The starting design was a helical, 94-residue minibinder modelled against a DUF3846 domain-containing protein from Eubacteriales.

Target sequence: MLVLMIEPGKAPRRLELSHSLEEMQKAVGGFIQILYPFGEPVALVCNEEGKLLGLPANRALRDESGAVYDIVCGTFFLCGAPPDSDTLGSLTEEQVSRYEQRFARPELFLNLGGHIICLADQ

Starting binder: MERLYEEAARRAARLSPERMQEIVERISERLGPNYPSRIPGEEGDPNGVPAEKMTPEAVLNAARASGASEEDLERYRRLMRRFLESLLEELKKE

Predicted complex (target, then binder):
């Protein structure tokens, strides 16, 4: 399936990834967590224990107002989540283009006395 | 950068989330497209991000390990320094 791979400190990368659980776990470096943060049939697949394992902060998740509500740690990928299937699938070319732009710029995260601040790279 | 970060972190630790959010929003209005956002959550929460991984040095080390160029690393240093200087300026008014 065609996915968009997003690594800490890097722009997104197109990748052909097999549907197997083993290949998905290898891609994120552990047990997978599947999130649906986009309001469309696109899944975000990340490491279930990324924060606990101390994987690098990668990208913020933002609500419709632009406010950050979560951080994804470690490598994650985006894939299709067809509504008439319980399996993950390919992104469309249109989705790849949109999400490449959305995640194009690495983000930096600082802990300041218990307050976490996100800075976006230009 | 390390002394600047430590001073800012020490002062920020005394502020409520609401007060810190107000300060961050003021800095964001001044800095433009790289504007900071405060993220809700507690340090050490199993769903939170470990504090030791979110210092300026840890950020740069992670970026270097991921293949960031020296040009990228210098840009990240300037971005963090500019933010920390602006933040410390605001925190000293508290």
């Amino acid at each position: 399936m065609l996915v968009l791979m997003i690594e800490p400190g890097k722009a997104p990368r197109r990748l052909e990834l097999s549907h197997s659980l083993e290949e998905m776990q290898k891609a994120v470096g552990g047990f997978i967590q599947i999130l649906y943060p986009f309001g469309e049939p696109v899944a975000l697949v990340c490491n279930e224990e990324g924060k606990l394992l101390g994987l690098p902060a990668n990208r913020a998740l933002r609500d419709e107002s632009g406010a950050v509500y979560d951080i994804v740690c470690g490598t994650f990928f985006l894939c299709g989540a067809p509504p008439d299937s319980d399996t993950l699938g390919s992104l469309t070319e249109e989705q790849v283009s949109r999400y490449e732009q959305r995640f194009a710029r690495p983000e930096l995260f600082l802990n300041l006395g218990g307050h976490i601040i996100c800075l976006a790279d230009q | 950068m390390e002394r600047l970060y430590e001073e800012a972190a020490r002062r920020a630790a005394r502020l409520s989330p609401e007060r810190m959010q107000e300060i961050v929003e003021r800095i964001s209005e001044r800095l433009g497209p790289n504007y900071p956002s405060r993220i809700p959550g507690e340090e050490g929460d199993p769903n939170g991000v470990p504090a030791e991984k979110m210092t300026p040095e840890a950020v740069l080390n992670a970026a270097r390990a991921s293949g960031a160029s020296e040009e990228d690393l210098e840009r990240y240093r300037r971005l963090m320094r500019r933010f920390l200087e602006s933040l410390l300026e605001e925190l000293k008014k508290e």

The binder's first and fourth helices gathered around target Leu112, while its third helix lay against target Leu108 and Leu110. A long binder loop followed the target's strands, with Ser37, Ile39 and Met54 making backbone hydrogen bonds to target Cys118, Ile116 and Asn111, respectively. All structures and binding effects here were computed, and would need confirming by experiment.

Each design was made from the incumbent, the best binder so far, and compared with it. The first carried A13Y, which on this prediction would leave binding about the same. Alanine and tyrosine both rested against target Gly113 from the first helix, so the ring found no new partner. The starting design remained the incumbent.

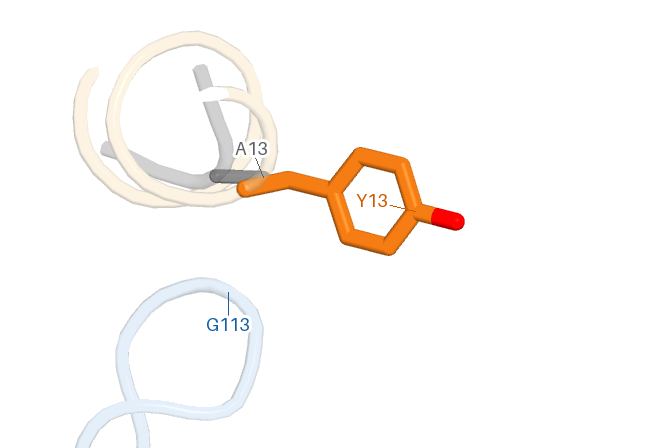
A13Y beside target Gly113, with the old side chain gray, the new one orange and target residues blue. Each close-up shows one of several predicted models, with close polar atoms joined by dashes; the text goes by what most predictions agree on, which may be fewer bonds.

Our calculations indicated that V49I favored complex formation. Valine in the binder's long loop had only grazed target Lys51 and Cys73, whereas isoleucine settled against both and reached Ile71. Its extra carbon probably filled this largely nonpolar patch more snugly. This design became the incumbent.

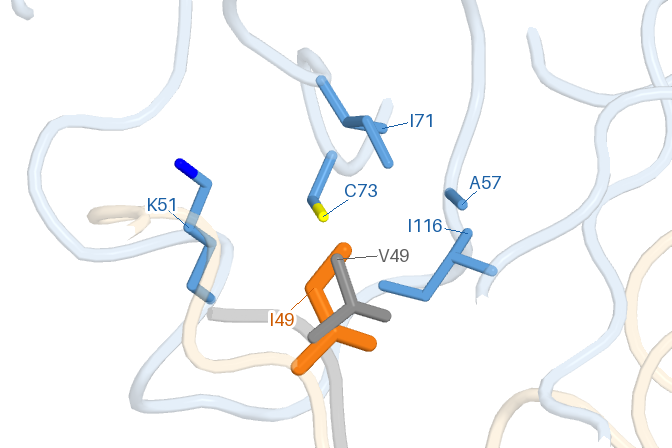
V49I among target Lys51, Ala57, Ile71, Cys73 and Ile116.

When it came to I39A, predicted binding stayed about where it was. The shortened loop residue lost target Ile71, Phe109 and Cys118, and binder Ser66 lost its hydrogen bond to target Pro8. Alanine still touched target Val68 and Ile116 and kept the backbone bond to the latter, which may explain the tolerance. The incumbent retained Ile39.

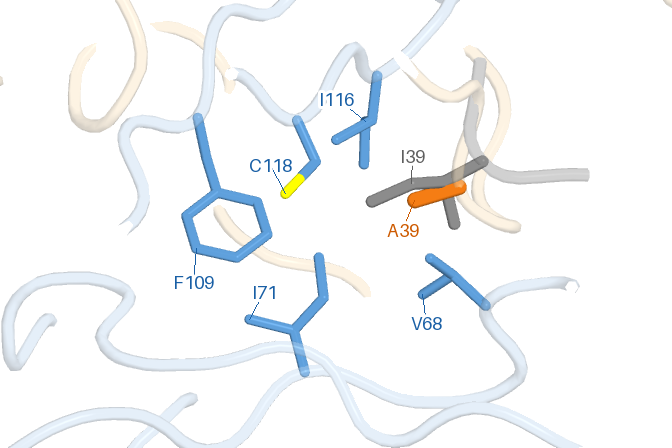
I39A with target Val68, Ile71, Phe109, Ile116 and Cys118.

On this prediction, A8E, P40L and K53L together would make binding little different, and they were set aside. Leu40, which has the backbone NH that proline lacks, hydrogen-bonded to target Ile116 and met Val68 and Phe109. However, binder Ser37 lost its bond to target Cys118, perhaps offsetting the gain. Binder Glu8 found no lasting partner, and Leu53 touched target Gly54 as lysine had.

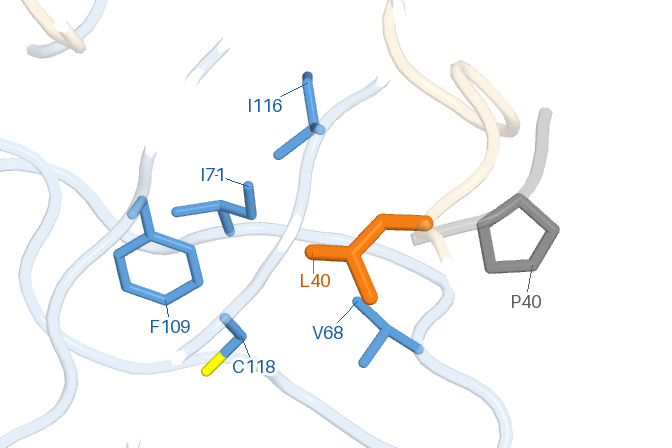
P40L near target Val68, Phe109, Ile116 and Cys118.

Our calculations indicated that N47G, T55W and F83M together disfavored complex formation, so the incumbent stood. Gly47 gave up the loop's hydrogen bond to target Lys51, while Trp55, like threonine, only brushed target Leu110. In the fourth helix, Met83 kept target Ile117 and Leu119 but lost Leu112. Either loss could have mattered, and this design could not separate them.

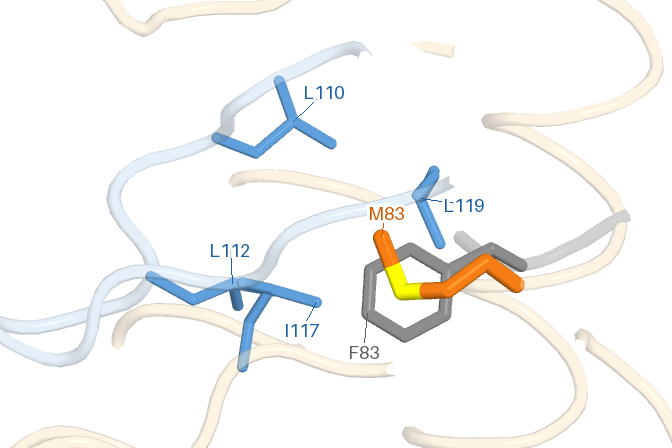
F83M facing target Leu110, Leu112, Ile117 and Leu119.

With R38K, modelled binding held roughly steady, and arginine stayed. Lysine preserved the loop's positive charge and its contact with target Ile117, adding His115, while binder Asn34 gained a hydrogen bond to target Arg105. These additions brought no evident benefit.

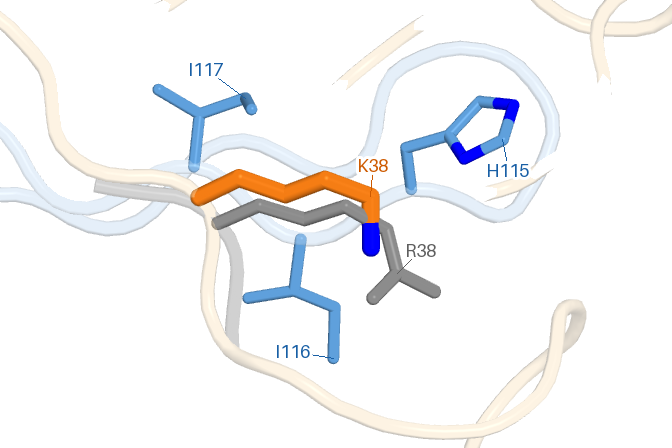
R38K alongside target His115, Ile116 and Ile117.

A51K was predicted to make no real difference to binding and was not kept. This binder loop position leaned on target Asn111 with either side chain, and the added charge found no partner on the target.

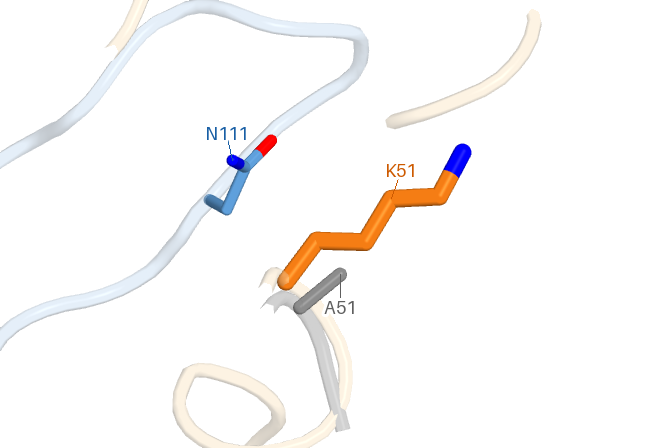
Binder mutation A51K next to target Asn111.

The calculations indicated that S37V with M54L favored the complex, making this design the incumbent. Val37 kept the backbone bond to target Cys118, and Leu54 reproduced methionine's contacts with target Phe109, Leu110, Asn111 and Ile116. Nearby, binder Pro46 reached target Ile116 and binder Asn47 gained a backbone hydrogen bond to target Lys51, though binder Ala51 left target Asn111. Valine's preference for an extended backbone may have steadied the loop, but neither mutation was tested alone.

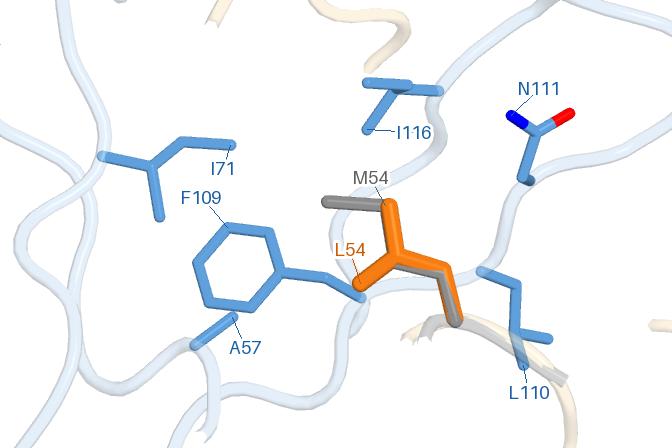
M54L among target Phe109, Leu110, Asn111 and Ile116.

Now, when it came to G41L, L54M and L79R, predicted binding got better, and all were carried forward. In the fourth helix, Leu79 had rested on target Leu119; arginine instead hydrogen-bonded to the backbone of target Ala120 and lay along Asp121 and Gln122, a polar stretch that plausibly suited it. Binder Leu41 skimmed target Ile116 where glycine had made no steady contact, and the restored Met54 kept the same partners. The gain could not be assigned to any one mutation.

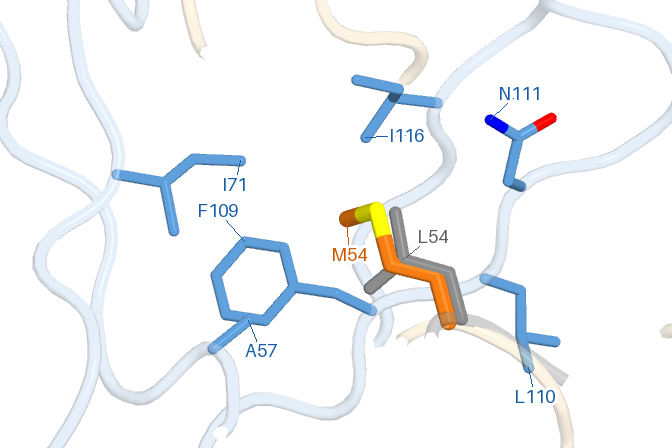
L54M surrounded by target Phe109, Leu110, Asn111 and Ile116.

On this prediction, K53A with R79E would leave binding much the same, so the incumbent held. Ala53 drew back from target Gly54, which binder Pro50 now met. Glu79 exchanged the bond to target Ala120 for one to the backbone of Gln122, and put its negative charge near target Asp121. That this was tolerated suggested arginine's positive charge was not essential.

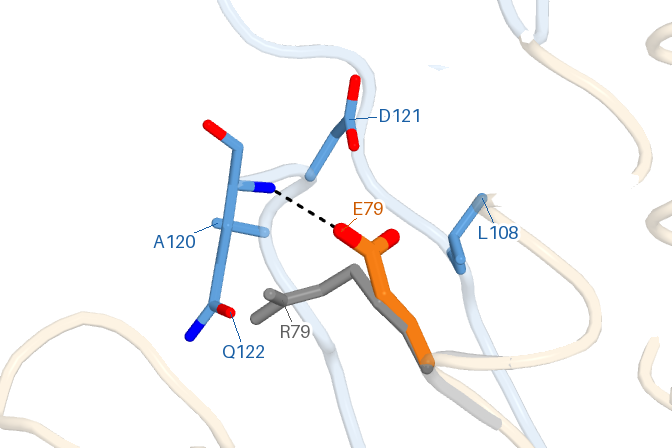
R79E near target Leu108, Ala120, Asp121 and Gln122.

Our calculations indicated that V37F with L41D disfavored binding, and the pair was dropped. Phe37 lost the backbone bond to target Cys118 and made only glancing contact with that strand, while Asp41 lost leucine's light touch on target Ile116. The ring may have been too bulky for a pairing that serine and valine both allowed, although aspartate beside a nonpolar surface could also have contributed.

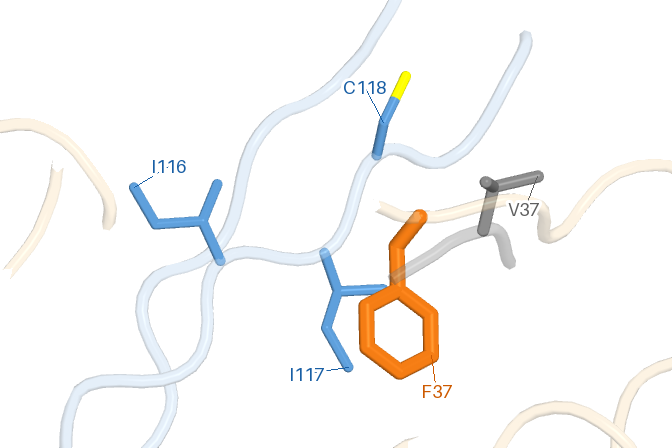
V37F beside target Ile116, Ile117 and Cys118.

As for P50T, computed binding stayed about level, and proline was retained. The loop lost a faint contact with target Lys51, while binder Arg38 gained a hydrogen bond to target His115. Position 50 appeared peripheral to the interface.

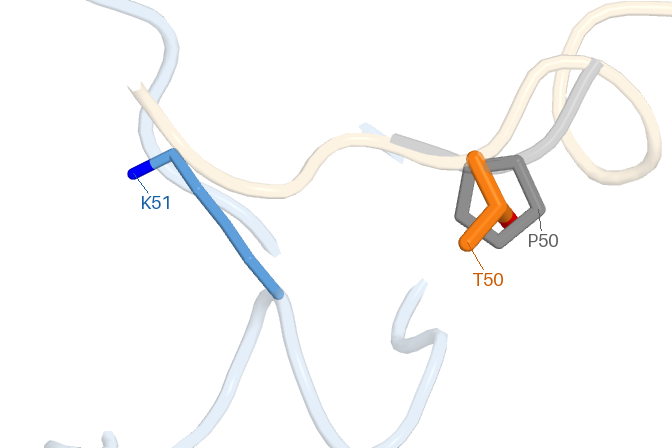
P50T near target Lys51.

On this prediction, L15I, Y76L and L84Y together would make binding far weaker, and none was kept. In the fourth helix, Tyr76 had hydrogen-bonded to the backbone of target Gly9 and pressed against Gly9, Pro106, Leu108 and Asp121; leucine held only Leu108 and Asp121. Binder Ile15 preserved the backbone bond to target His115. Tyr84 added target Leu110 to its Leu112 contact, but binder Tyr5, Pro56 and Val59 lost their packing against target Asn111, Leu110 and Leu108, respectively. A gap at 76, crowding at 84, or both may have unsettled the helices.

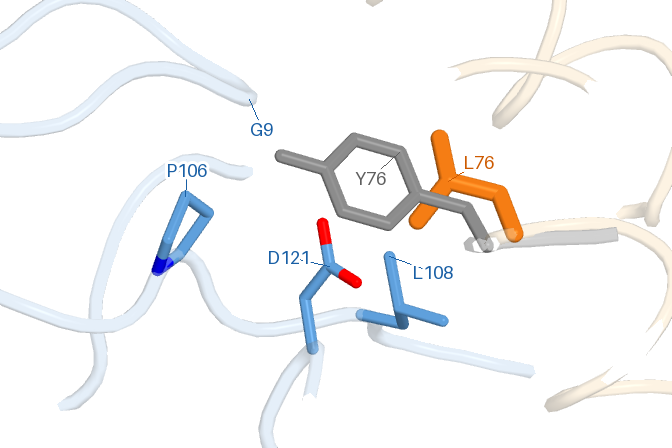
Y76L with target Gly9, Pro106, Leu108 and Asp121.

Our calculations indicated that R38Y was essentially neutral toward complex formation, leaving the incumbent in place. Tyrosine stayed on target Ile117 and both touched and hydrogen-bonded to His115. Elsewhere, binder Tyr35 met target Leu119 and binder Asn47 slipped off target Lys51. As with lysine, closer contact with that histidine seemed to count for little.

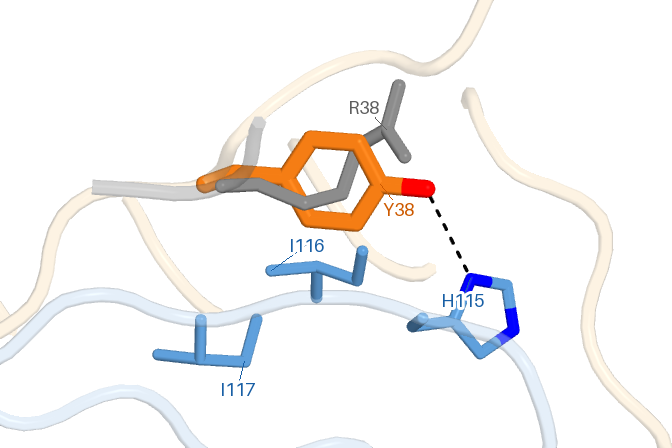
R38Y alongside target His115, Ile116 and Ile117.

When it came to I39A, K53Q and M80I, predicted binding got worse, and the design was discarded. Ala39 touched only target Ile116 and this time lost the backbone bond to it. Gln53 added a hydrogen bond to the backbone of target Gly54, and binder residue 80 switched from target Leu110 to Leu108. Since I39A alone had been tolerated in an earlier incumbent, the cost may have come from the lost bond or the accompanying mutations.

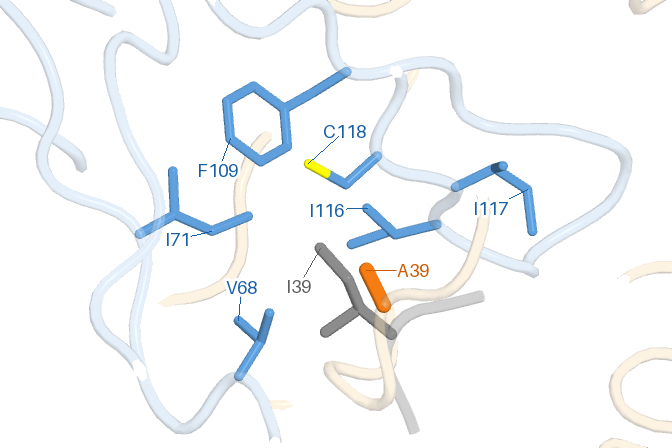
I39A among target Val68, Phe109, Ile116 and Cys118.

Y76F, on this prediction, would make binding little different, so tyrosine stayed. Phenylalanine lost the hydrogen bond to target Gly9 but still nestled against Gly9, Pro106, Leu108 and Asp121. The hydroxyl therefore looked dispensable, and any contribution from this position probably came from the ring.

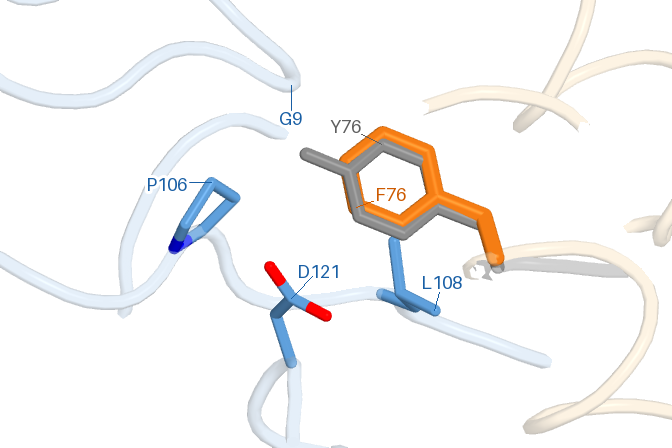
Y76F against target Gly9, Pro106, Leu108 and Asp121.

The best design overall carried S37V, G41L, V49I and L79R, with Met54 restored. It was predicted to bind far better than the starting design, and its interface was modelled with confidence.

Final binder: MERLYEEAARRAARLSPERMQEIVERISERLGPNYPVRIPLEEGDPNGIPAEKMTPEAVLNAARASGASEEDLERYRRRMRRFLESLLEELKKE

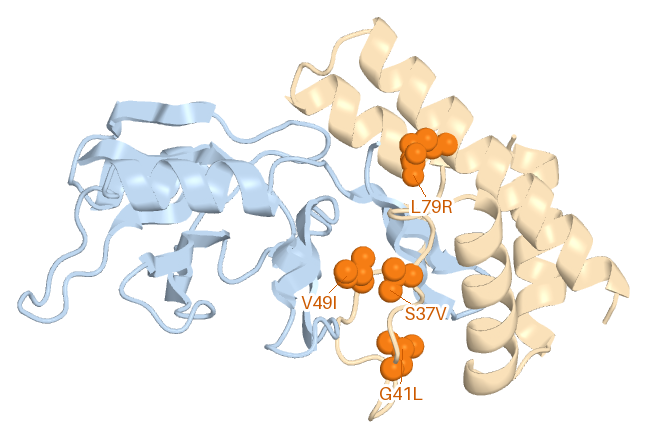
The final complex, with the target pale blue, the binder pale orange and side chains that differ from the start as orange spheres.

Taken together, the predictions favored a binder that covered the target's nonpolar strands, around Leu108, Leu110, Leu112, Ile116 and Ile117, while pairing with their backbone through binder positions 37, 39 and 54. The clearest single preference was isoleucine over valine at binder position 49, against target Lys51, Ile71 and Cys73. The better binders also had a compact residue such as valine at 37, methionine or leucine at 54, and an aromatic ring at 76. Leucine at 41 and a long polar side chain at 79 were favored only as part of a combination, with either charge tolerated at 79. Substitutions at binder positions 13, 38, 50 and 51 offered little.

The predictions argued against mutations that broke the loop's backbone pairing without replacing it, and against combinations that removed the binder's rings at 76 or 83, put bulk at 37 or 84, or placed an acid at 41. Each of those warnings came from a design with several mutations, so the individual culprits remained uncertain.